# Designing a minibinder against an Lrp/AsnC family regulator

The target is an Lrp/AsnC family transcriptional regulator from Bacteroidota.

Target sequence: MDIKIDEFDQKIMEILQRNARTTIKEIAGEVGMSSTPVFERIKKLEKHGYIDRYVALLNEAKLGYKMVAFVQISLTLHNLDEVNAFVDRITAFPEVMECYHTTGESDFLVKILVRDMDRFNEFILYKLSEIENLGHVRTQFALSTRKRTTEIGFK

Starting binder: RRFRDLFKKLEIRGAEVAFDEDNGTLILTIDYAAFKNKKEAQEAIKEFYDYLKEAYDELLREARR

Co-folded model of the target and the binder:
């Protein structure tokens, strides 16, 4: 069931997506409400799936995950069963951060996060290469990450 | 480091590492259909690992300048 999202709901979501540890009291002060209606609005947003889940964003570089690679993958067989089997396999790898079924010459774009080139090579050799149905695989390496955000701009 | 010494392709059957110094490009391409089996592809990938790592490290050093 659809619910209506008003300007206060939007402002609450803006605050939470920047810092989900912002307290109800702080949110209430910022949006000009008392705490009870803010709490009820947050529960509404969670119940209806506008707020999907809460997670911590980790500092990848400080944890030693310093290599990002983007892998374009073409399959040799494109029927639904083969595509689904590929997606199930590729998305199960913890090194795979994102997987997109794309338009163009390749079928998928996959973002890989690993510690270094040794771990990337191990992924290619012992994980990716084990998947059936692979055609062309083309990898580009990120030299740096300039922006990475989950925030939606509500303009 | 010898940035120009890395400006070339290393190709082993269906696997290729292409390094373009002018554009700061490093691309690994694997055509799995060109190999008889997965083990053959894995062996080819192992053969160019040192070159790939050295090229990547060189681009990182250049990007930090």
């Amino acid at each position: 069931m659809d619910i209506k999202i008003d300007e206060f709901d939007q402002k609450i979501m803006e605050i939470l997506q920047r810092n989900a540890r912002t307290t109800i009291k702080e949110i209430a002060g910022e949006v000009g409400m008392s705490s009870t209606p803010v709490f009820e609005r947050i529960k509404k947003l969670e119940k209806h799936g506008y707020i999907d889940r809460y997670v911590a964003l980790l500092n990848e570089a400080k944890l030693g995950y310093k290599m990002v690679a983007f892998v374009q993958i073409s399959l040799t067989l494109h029927n639904l069963d083969e595509v689904n089997a590929f997606v199930d396999r590729i998305t199960a790898f913890p090194e795979v951060m994102e997987c997109y079924h794309t338009t163009g010459e390749s079928d998928f774009l996959v973002k890989i996060l690993v510690r270094d080139m040794d771990r990337f090579n191990e992924f290619i050799l012992y994980k990716l290469s084990e998947i059936e149905n692979l055609g062309h695989v083309r990898t580009q390496f990120a030299l740096s990450t300039r922006k990475r955000t989950t925030e939606i701009g509500f303009k | 480091r010898r940035f120009r010494d890395l400006f070339k392709k290393l190709e082993i059957r269906g696997a290729e590492v292409a390094f373009d110094e002018d554009n700061g490009t490093l691309i690994l391409t694997i055509d799995y259909a060109a190999f008889k089996n997965k083990k053959e592809a894995q062996e080819a990938i192992k053969e160019f690992y040192d070159y790939l790592k050295e090229a990547y490290d060189e681009l990182l050093r250049e990007a930090r300048r």

All structures and binding effects here are computational predictions, and none is measured experimentally.

## Round 1

The binder substitutions are isoleucine 27 to tryptophan, leucine 28 to glutamine, threonine 29 to valine and tyrosine 49 to histidine. Predicted binding is essentially unchanged, so the starting design remains the parent, the best design so far.

On the binder's third strand, Trp27 reaches target Gln140 and Val29 leans on target His136 and Arg138. Gln28 loses leucine's contact with target Phe120 but keeps the backbone hydrogen bond to Thr139. On the binder's helix, His49 preserves tyrosine's hydrogen bond to target Asp118. Gains and losses may cancel.

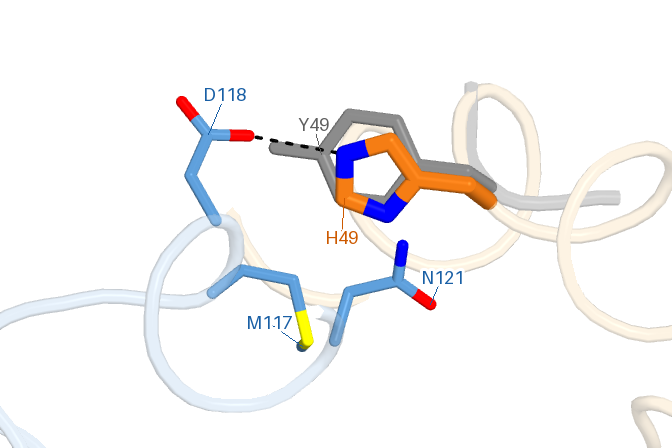
Position 49 as tyrosine (old, gray) and histidine (new, orange), with target Met117, Asp118 and Asn121 in blue. The close-ups each come from a single predicted structure, whose polar contacts are dashed; the text counts only contacts that most of the models share.

## Round 2

Changing isoleucine 27 to glutamine, tyrosine 32 to leucine and tyrosine 49 to phenylalanine is computed to be very unfavorable.

The variant cannot be placed reliably on the target. In the parent, Tyr32 sits in the loop after the strand, lying against target Leu134 and Val137 and hydrogen bonding to Ser129. Both tyrosine substitutions remove a bonding hydroxyl, though neither can be blamed individually.

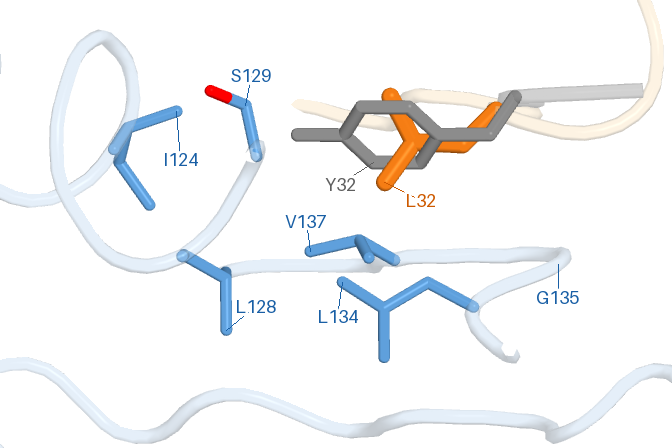
Tyrosine 32 to leucine, near target Ser129, Leu134 and Val137.

## Round 3

With alanine 33 to valine, isoleucine 45 to arginine, tyrosine 56 to phenylalanine and leucine 60 to alanine, the binder is predicted to bind far worse.

No dependable complex emerges. The parent's helix rests Ile45 on target Ile124 and Leu125, Tyr56 on Met67, Met117 and Phe141, and Leu60 on Leu143. Adding a charge to this greasy surface while trimming a leucine plausibly undermines it.

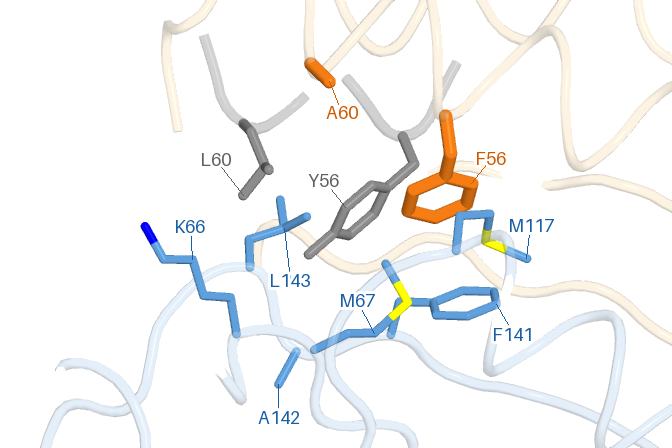
Tyrosine 56 to phenylalanine and leucine 60 to alanine, near target Met67, Met117, Phe141 and Leu143.

## Round 4

Leucine 26 to glutamate, isoleucine 27 to valine, lysine 46 to leucine and tyrosine 49 to phenylalanine together are expected to reduce affinity sharply.

The binding mode is uncertain. The parent's strand residue Leu26 touches target Phe141, an awkward neighbor for a carboxylate. The helix also exchanges Lys46, which lies along target Leu125, so the cause remains open.

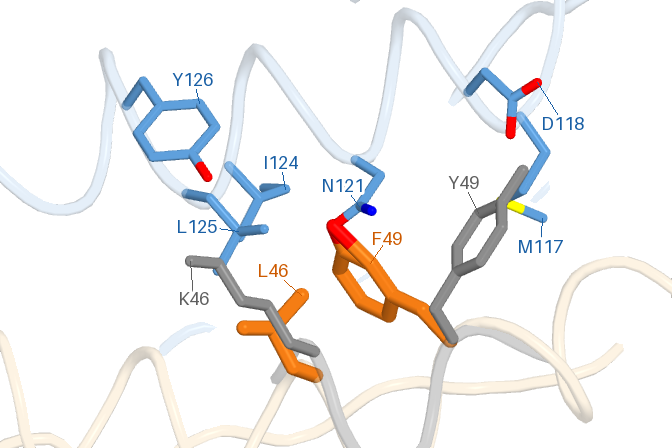
Tyrosine 49 to phenylalanine and lysine 46 to leucine, near target Asp118, Asn121 and Leu125.

## Round 5

The helix takes lysine 38 to glutamate, lysine 53 to proline, tyrosine 56 to lysine and leucine 60 to phenylalanine. The set is predicted to be strongly deleterious.

Without a trustworthy model, only the parent offers clues. Its Lys38 forms a salt bridge with target Glu132, where glutamate should be repelled. Proline may also distort the helix, and Lys56 replaces a ring with a charge beside hydrophobic target residues.

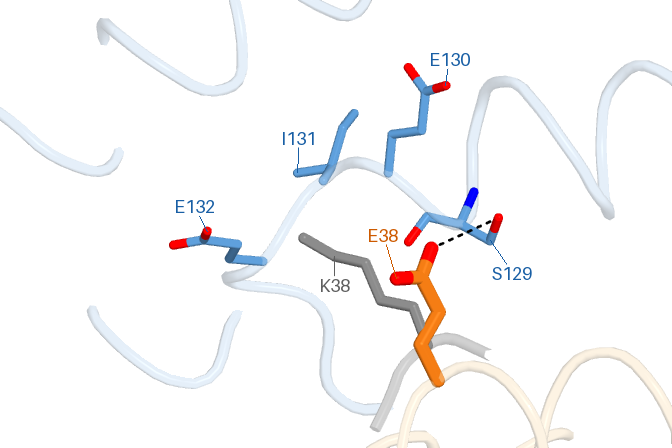
Lysine 38 to glutamate, near target Glu130 and Glu132.

## Round 6

After lysine 38 to phenylalanine, leucine 52 to isoleucine, tyrosine 56 to histidine and leucine 60 to serine, predicted binding is greatly reduced.

This variant has no convincing placement. Phe38 cannot form a salt bridge, and the helix residues that cover target Met117, Phe141 and Leu143 change shape or become more polar. Any of these could contribute.

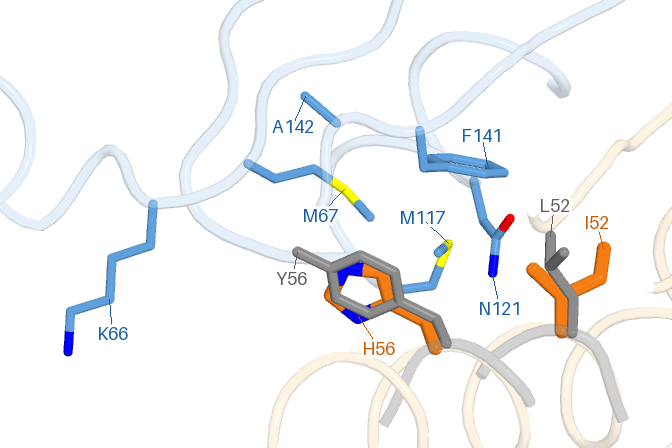
Tyrosine 56 to histidine and leucine 52 to isoleucine, near target Met67, Met117 and Phe141.

## Round 7

Combining leucine 28 to phenylalanine, glutamine 42 to leucine and tyrosine 49 to phenylalanine is predicted to be neutral, and the parent stays.

Phe28 keeps the strand pairing but loses contact with target Phe120. On the helix, Leu42 still touches target Leu125 without glutamine's hydrogen bonds. Phe49 gives up the bond to target Asp118, which binder Lys53 now engages. The Tyr49 hydroxyl thus seems dispensable, and its loss alone probably does not explain rounds 2 and 4.

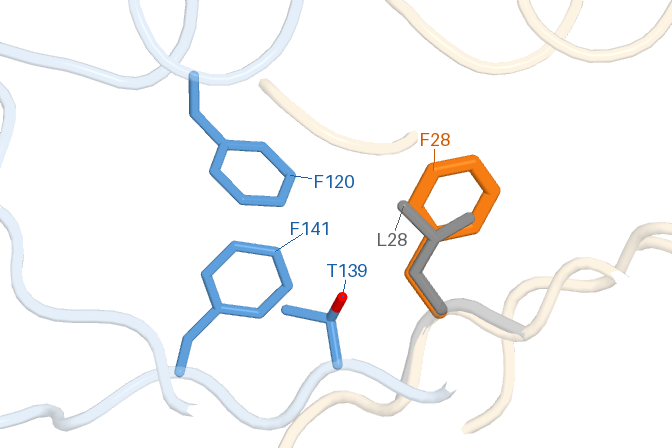
Leucine 28 to phenylalanine, near target Phe120, Thr139 and Phe141.

## Round 8

Lysine 38 to glutamine, tyrosine 49 to leucine, lysine 53 to leucine and alanine 63 to serine are computed to be unfavorable as a group.

Gln38 stays close to target Glu132 but forms no salt bridge. Leu49 loses the hydrogen bond to target Asp118, and Leu53 has no charge to compensate. Ser63, near the helix end, only grazes target Leu143. Leaving both acidic sites unpaired may be the cost.

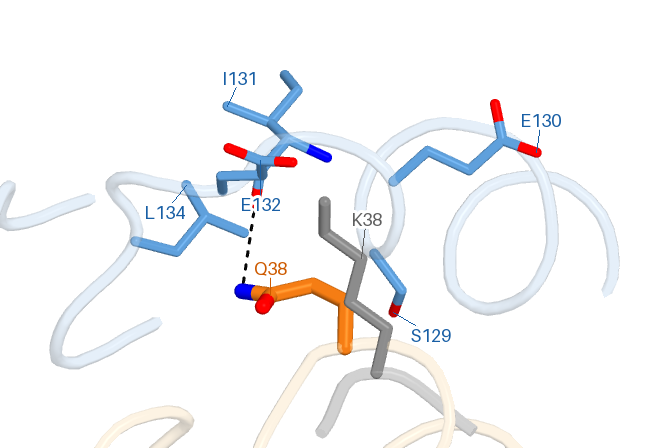
Lysine 38 to glutamine, near target Ser129, Glu130 and Glu132.

## Round 9

A variant with isoleucine 30 to valine, glutamine 42 to lysine and aspartate 57 to asparagine is predicted to bind better. It becomes the parent.

Lys42 turns glutamine's hydrogen bond with target Glu130 into a salt bridge and lies against Leu125 and Ser129. Binder Lys53 also pairs with target Asp118. Val30 keeps the strand's backbone bond to target Val137, and Asn57, on the helix, makes no lasting contact. Better charge matching is a likely explanation, although no substitution is tested alone.

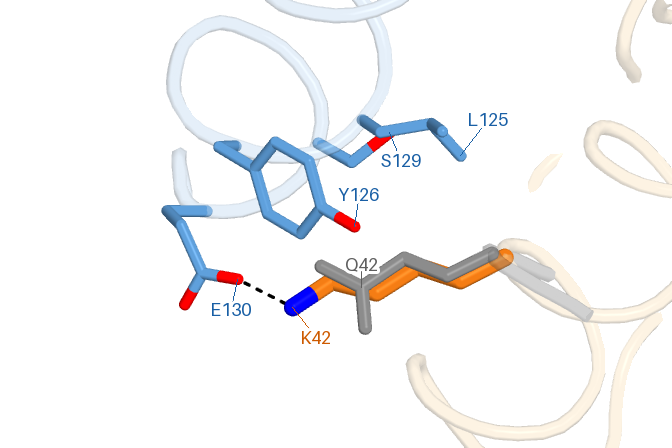
Glutamine 42 to lysine, near target Leu125, Ser129 and Glu130.

## Round 10

With glutamate 21 to alanine, aspartate 31 to proline and leucine 60 to glutamine, predicted binding is about the same. None is kept.

Loop position 21 stays clear of the target. Pro31 touches target His136 as aspartate did, while nearby binder Ala33 gains a backbone bond to target Gly135. Gln60 trades hydrophobic contact with target Leu143 for a hydrogen bond to its backbone.

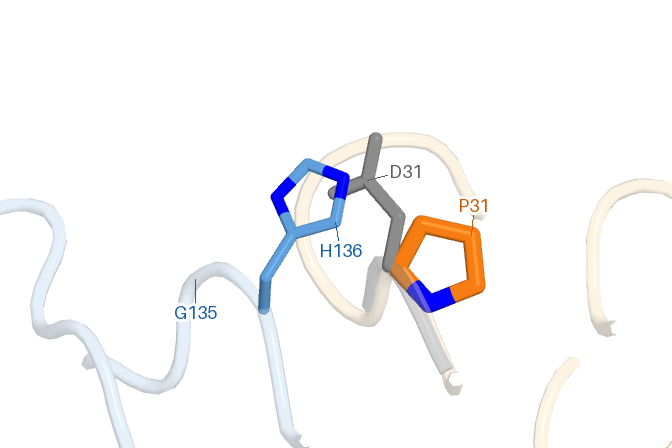
Aspartate 31 to proline, near target Gly135 and His136.

## Round 11

Leucine 28 to phenylalanine, threonine 29 to glutamate, aspartate 31 to proline and alanine 63 to histidine are expected to enhance affinity. All four pass into the new parent.

Thr29 made only glancing contact, whereas Glu29 forms a salt bridge with target Arg138 and a hydrogen bond with His136. Phe28 reaches target Phe141, and His63 adds a bond to target Ser144. Binder Thr25 and Ala33 bond to the target backbone at Phe141 and Gly135. Since Phe28 and Pro31 each appeared in neutral rounds, Glu29 and His63 are attractive explanations, but the combination may matter.

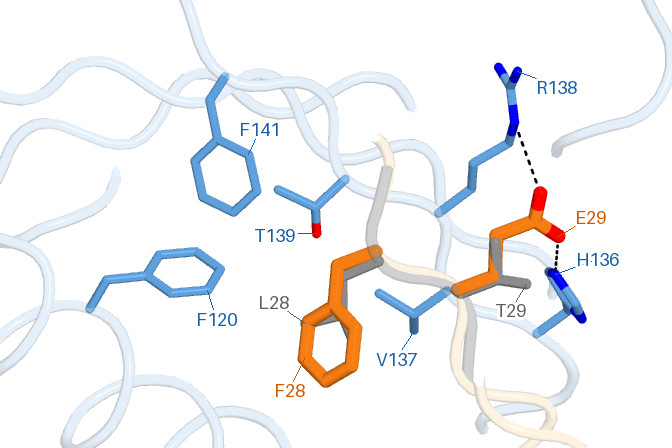
Leucine 28 to phenylalanine and threonine 29 to glutamate, near target His136, Arg138 and Phe141.

## Round 12

Phenylalanine 28 to leucine, glutamate 29 to lysine and tyrosine 32 to phenylalanine are predicted to be highly deleterious together.

Lys29 puts a positive charge beside target Arg138, replacing attraction with likely repulsion. Phe32 retains the hydrophobic contacts but cannot hydrogen bond to target Ser129. Leu28 keeps phenylalanine's contacts, so suspicion falls on the other two.

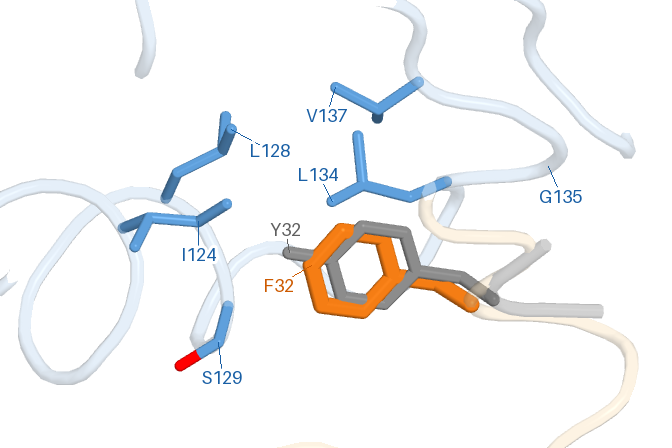
Tyrosine 32 to phenylalanine, near target Ser129, Leu134 and Val137.

## Round 13

For leucine 26 to alanine, phenylalanine 28 to tryptophan, tyrosine 32 to glutamate and lysine 53 to glutamine, predicted binding is severely reduced.

No credible docked arrangement is found. Glu32 would bring a charge to target Leu134 and Val137, and Gln53 cannot keep the salt bridge to target Asp118. The resized strand side chains may also fit poorly.

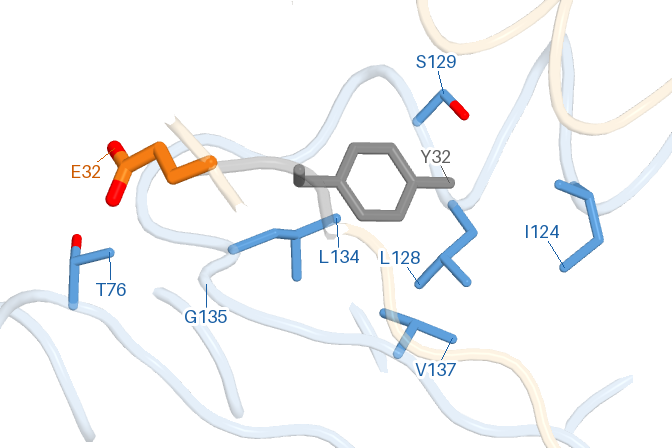
Tyrosine 32 to glutamate, with the variant overlaid on the parent's pose near target Ser129, Leu134 and Val137.

## Round 14

The binder carrying isoleucine 27 to asparagine, tyrosine 32 to methionine and histidine 63 to tyrosine is predicted to bind worse.

Asn27 exchanges contact with target Arg138 for a hydrogen bond to Gln140. Met32 still touches target Leu134 but loses Val137 and the bond to Ser129, so it appears to fill the site less well. Tyr63 drops the bond to target Ser144.

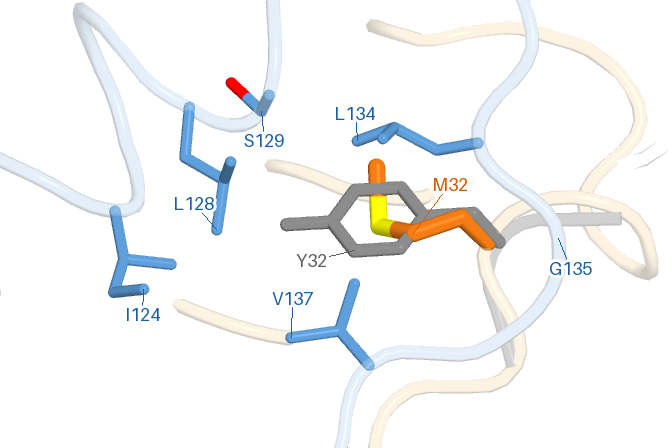
Tyrosine 32 to methionine, near target Ser129, Leu134 and Val137.

## Round 15

Making glutamate 29 to alanine, proline 31 to glutamate, lysine 42 to arginine and lysine 53 to proline is computed to be unfavorable.

Arg42 reproduces lysine's contacts, and Glu31 takes over hydrogen bonding to target His136. However, Ala29 and Pro53 forfeit the salt bridges to target Arg138 and Asp118, and binder Ala33 loses its bond to target Gly135. These losses probably dominate.

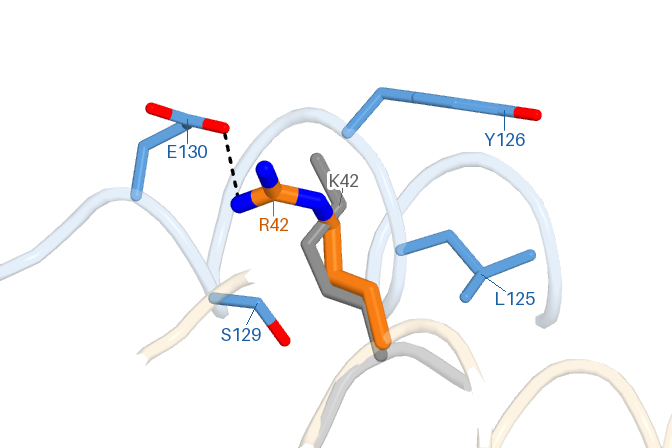
Lysine 42 to arginine, near target Leu125, Ser129 and Glu130.

## Round 16

Asparagine 23 to glutamine, isoleucine 27 to histidine, valine 30 to tyrosine and histidine 63 to tryptophan are expected to reduce affinity substantially.

The complex is too uncertain to interpret. The parent's Val30 pairs with target Val137 through its backbone, and a bulky tyrosine might crowd that junction, but this is conjecture.

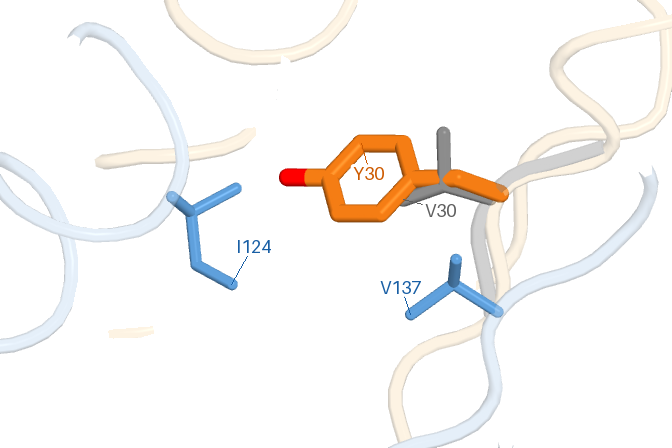
Valine 30 to tyrosine, near target Ile124 and Val137.

## Round 17

Threonine 25 to isoleucine, proline 31 to leucine, leucine 52 to methionine and leucine 60 to valine are jointly predicted to be deleterious.

Met52 preserves contact with target Met117 and Phe141. Ile25 lacks the hydroxyl for bonding to the target backbone at Phe141, and the shorter Val60 no longer reaches target Leu143. Binder Ala33 again releases target Gly135 as Pro31 is replaced, suggesting that proline shapes this loop.

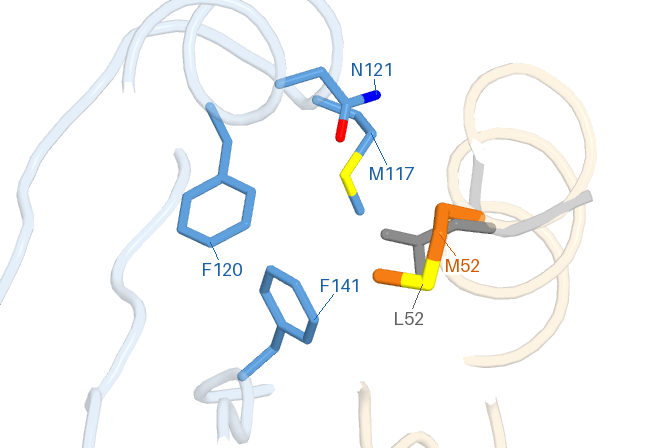
Leucine 52 to methionine, near target Met117 and Phe141.

## Round 18

With phenylalanine 28 to leucine, glutamate 29 to aspartate and tyrosine 32 to phenylalanine, the design is predicted to bind much worse.

Asp29 keeps the charge and the bond to target His136 but seems too short to bridge to Arg138. Phe32 again loses the bond to target Ser129. Only position 29 differs from round 12, so repulsion alone is unlikely to explain that result. The missing salt bridge, the missing hydroxyl or both may be responsible.

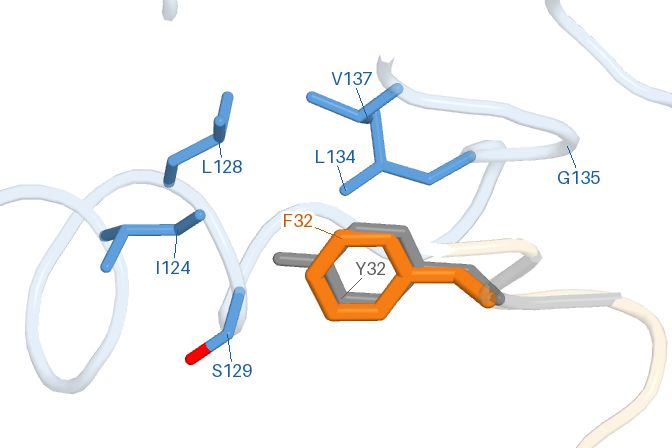
Tyrosine 32 to phenylalanine, beside target Ser129, Gly135 and Val137.

## Round 19

Leucine 52 to alanine, leucine 59 to methionine and leucine 60 to phenylalanine are computed to be strongly unfavorable.

Ala52 loses target Phe141 and scarcely reaches Met117, probably leaving a cavity. Met59 maintains contact with target Leu143, but Phe60 only brushes it despite being larger.

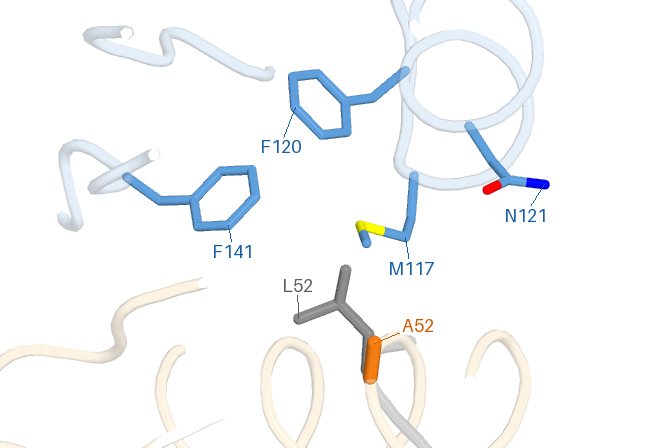
Leucine 52 to alanine, near target Met117 and Phe141.

## What the target wants

The best design is the round 11 parent, which has a confidently modelled interface and is predicted to bind far better than the start. It carries Phe28, Glu29, Val30, Pro31, Lys42, Asn57 and His63.

Final binder: RRFRDLFKKLEIRGAEVAFDEDNGTLIFEVPYAAFKNKKEAKEAIKEFYDYLKEAYNELLREHRR

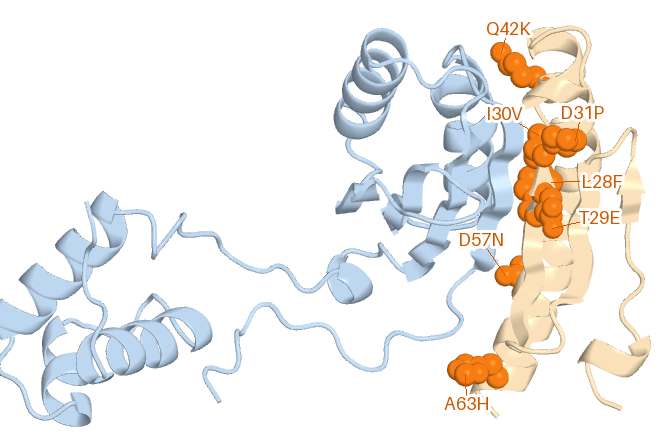
The final complex, with the target pale blue, the binder pale orange and side chains that differ from the start as orange spheres.

The predictions favor a binder strand and loop that pair with the target backbone from Gly135 to Phe141, with Thr25, Phe28, a compact residue at 30 and Pro31. They favor tyrosine at 32, whose ring covers target Leu134 and Val137 while its hydroxyl reaches Ser129. Every variant replacing it fares worse, though always alongside other substitutions.

Along the helix, they favor hydrophobic Ile45, Leu52, Tyr56, Leu59 and Leu60 against target Ile124, Leu125, Met117, Phe141 and Leu143, with His63 bonding to Ser144. The preferred charges are complementary: binder Glu29 opposite target Arg138, and binder lysines 38, 42 and 53 opposite target Glu132, Glu130 and Asp118. Position 49 appears more tolerant, accepting histidine or phenylalanine.

The predictions argue against like charges facing each other, shortening Glu29 or Leu52, placing charges on the hydrophobic patches, and putting proline in the middle of the helix.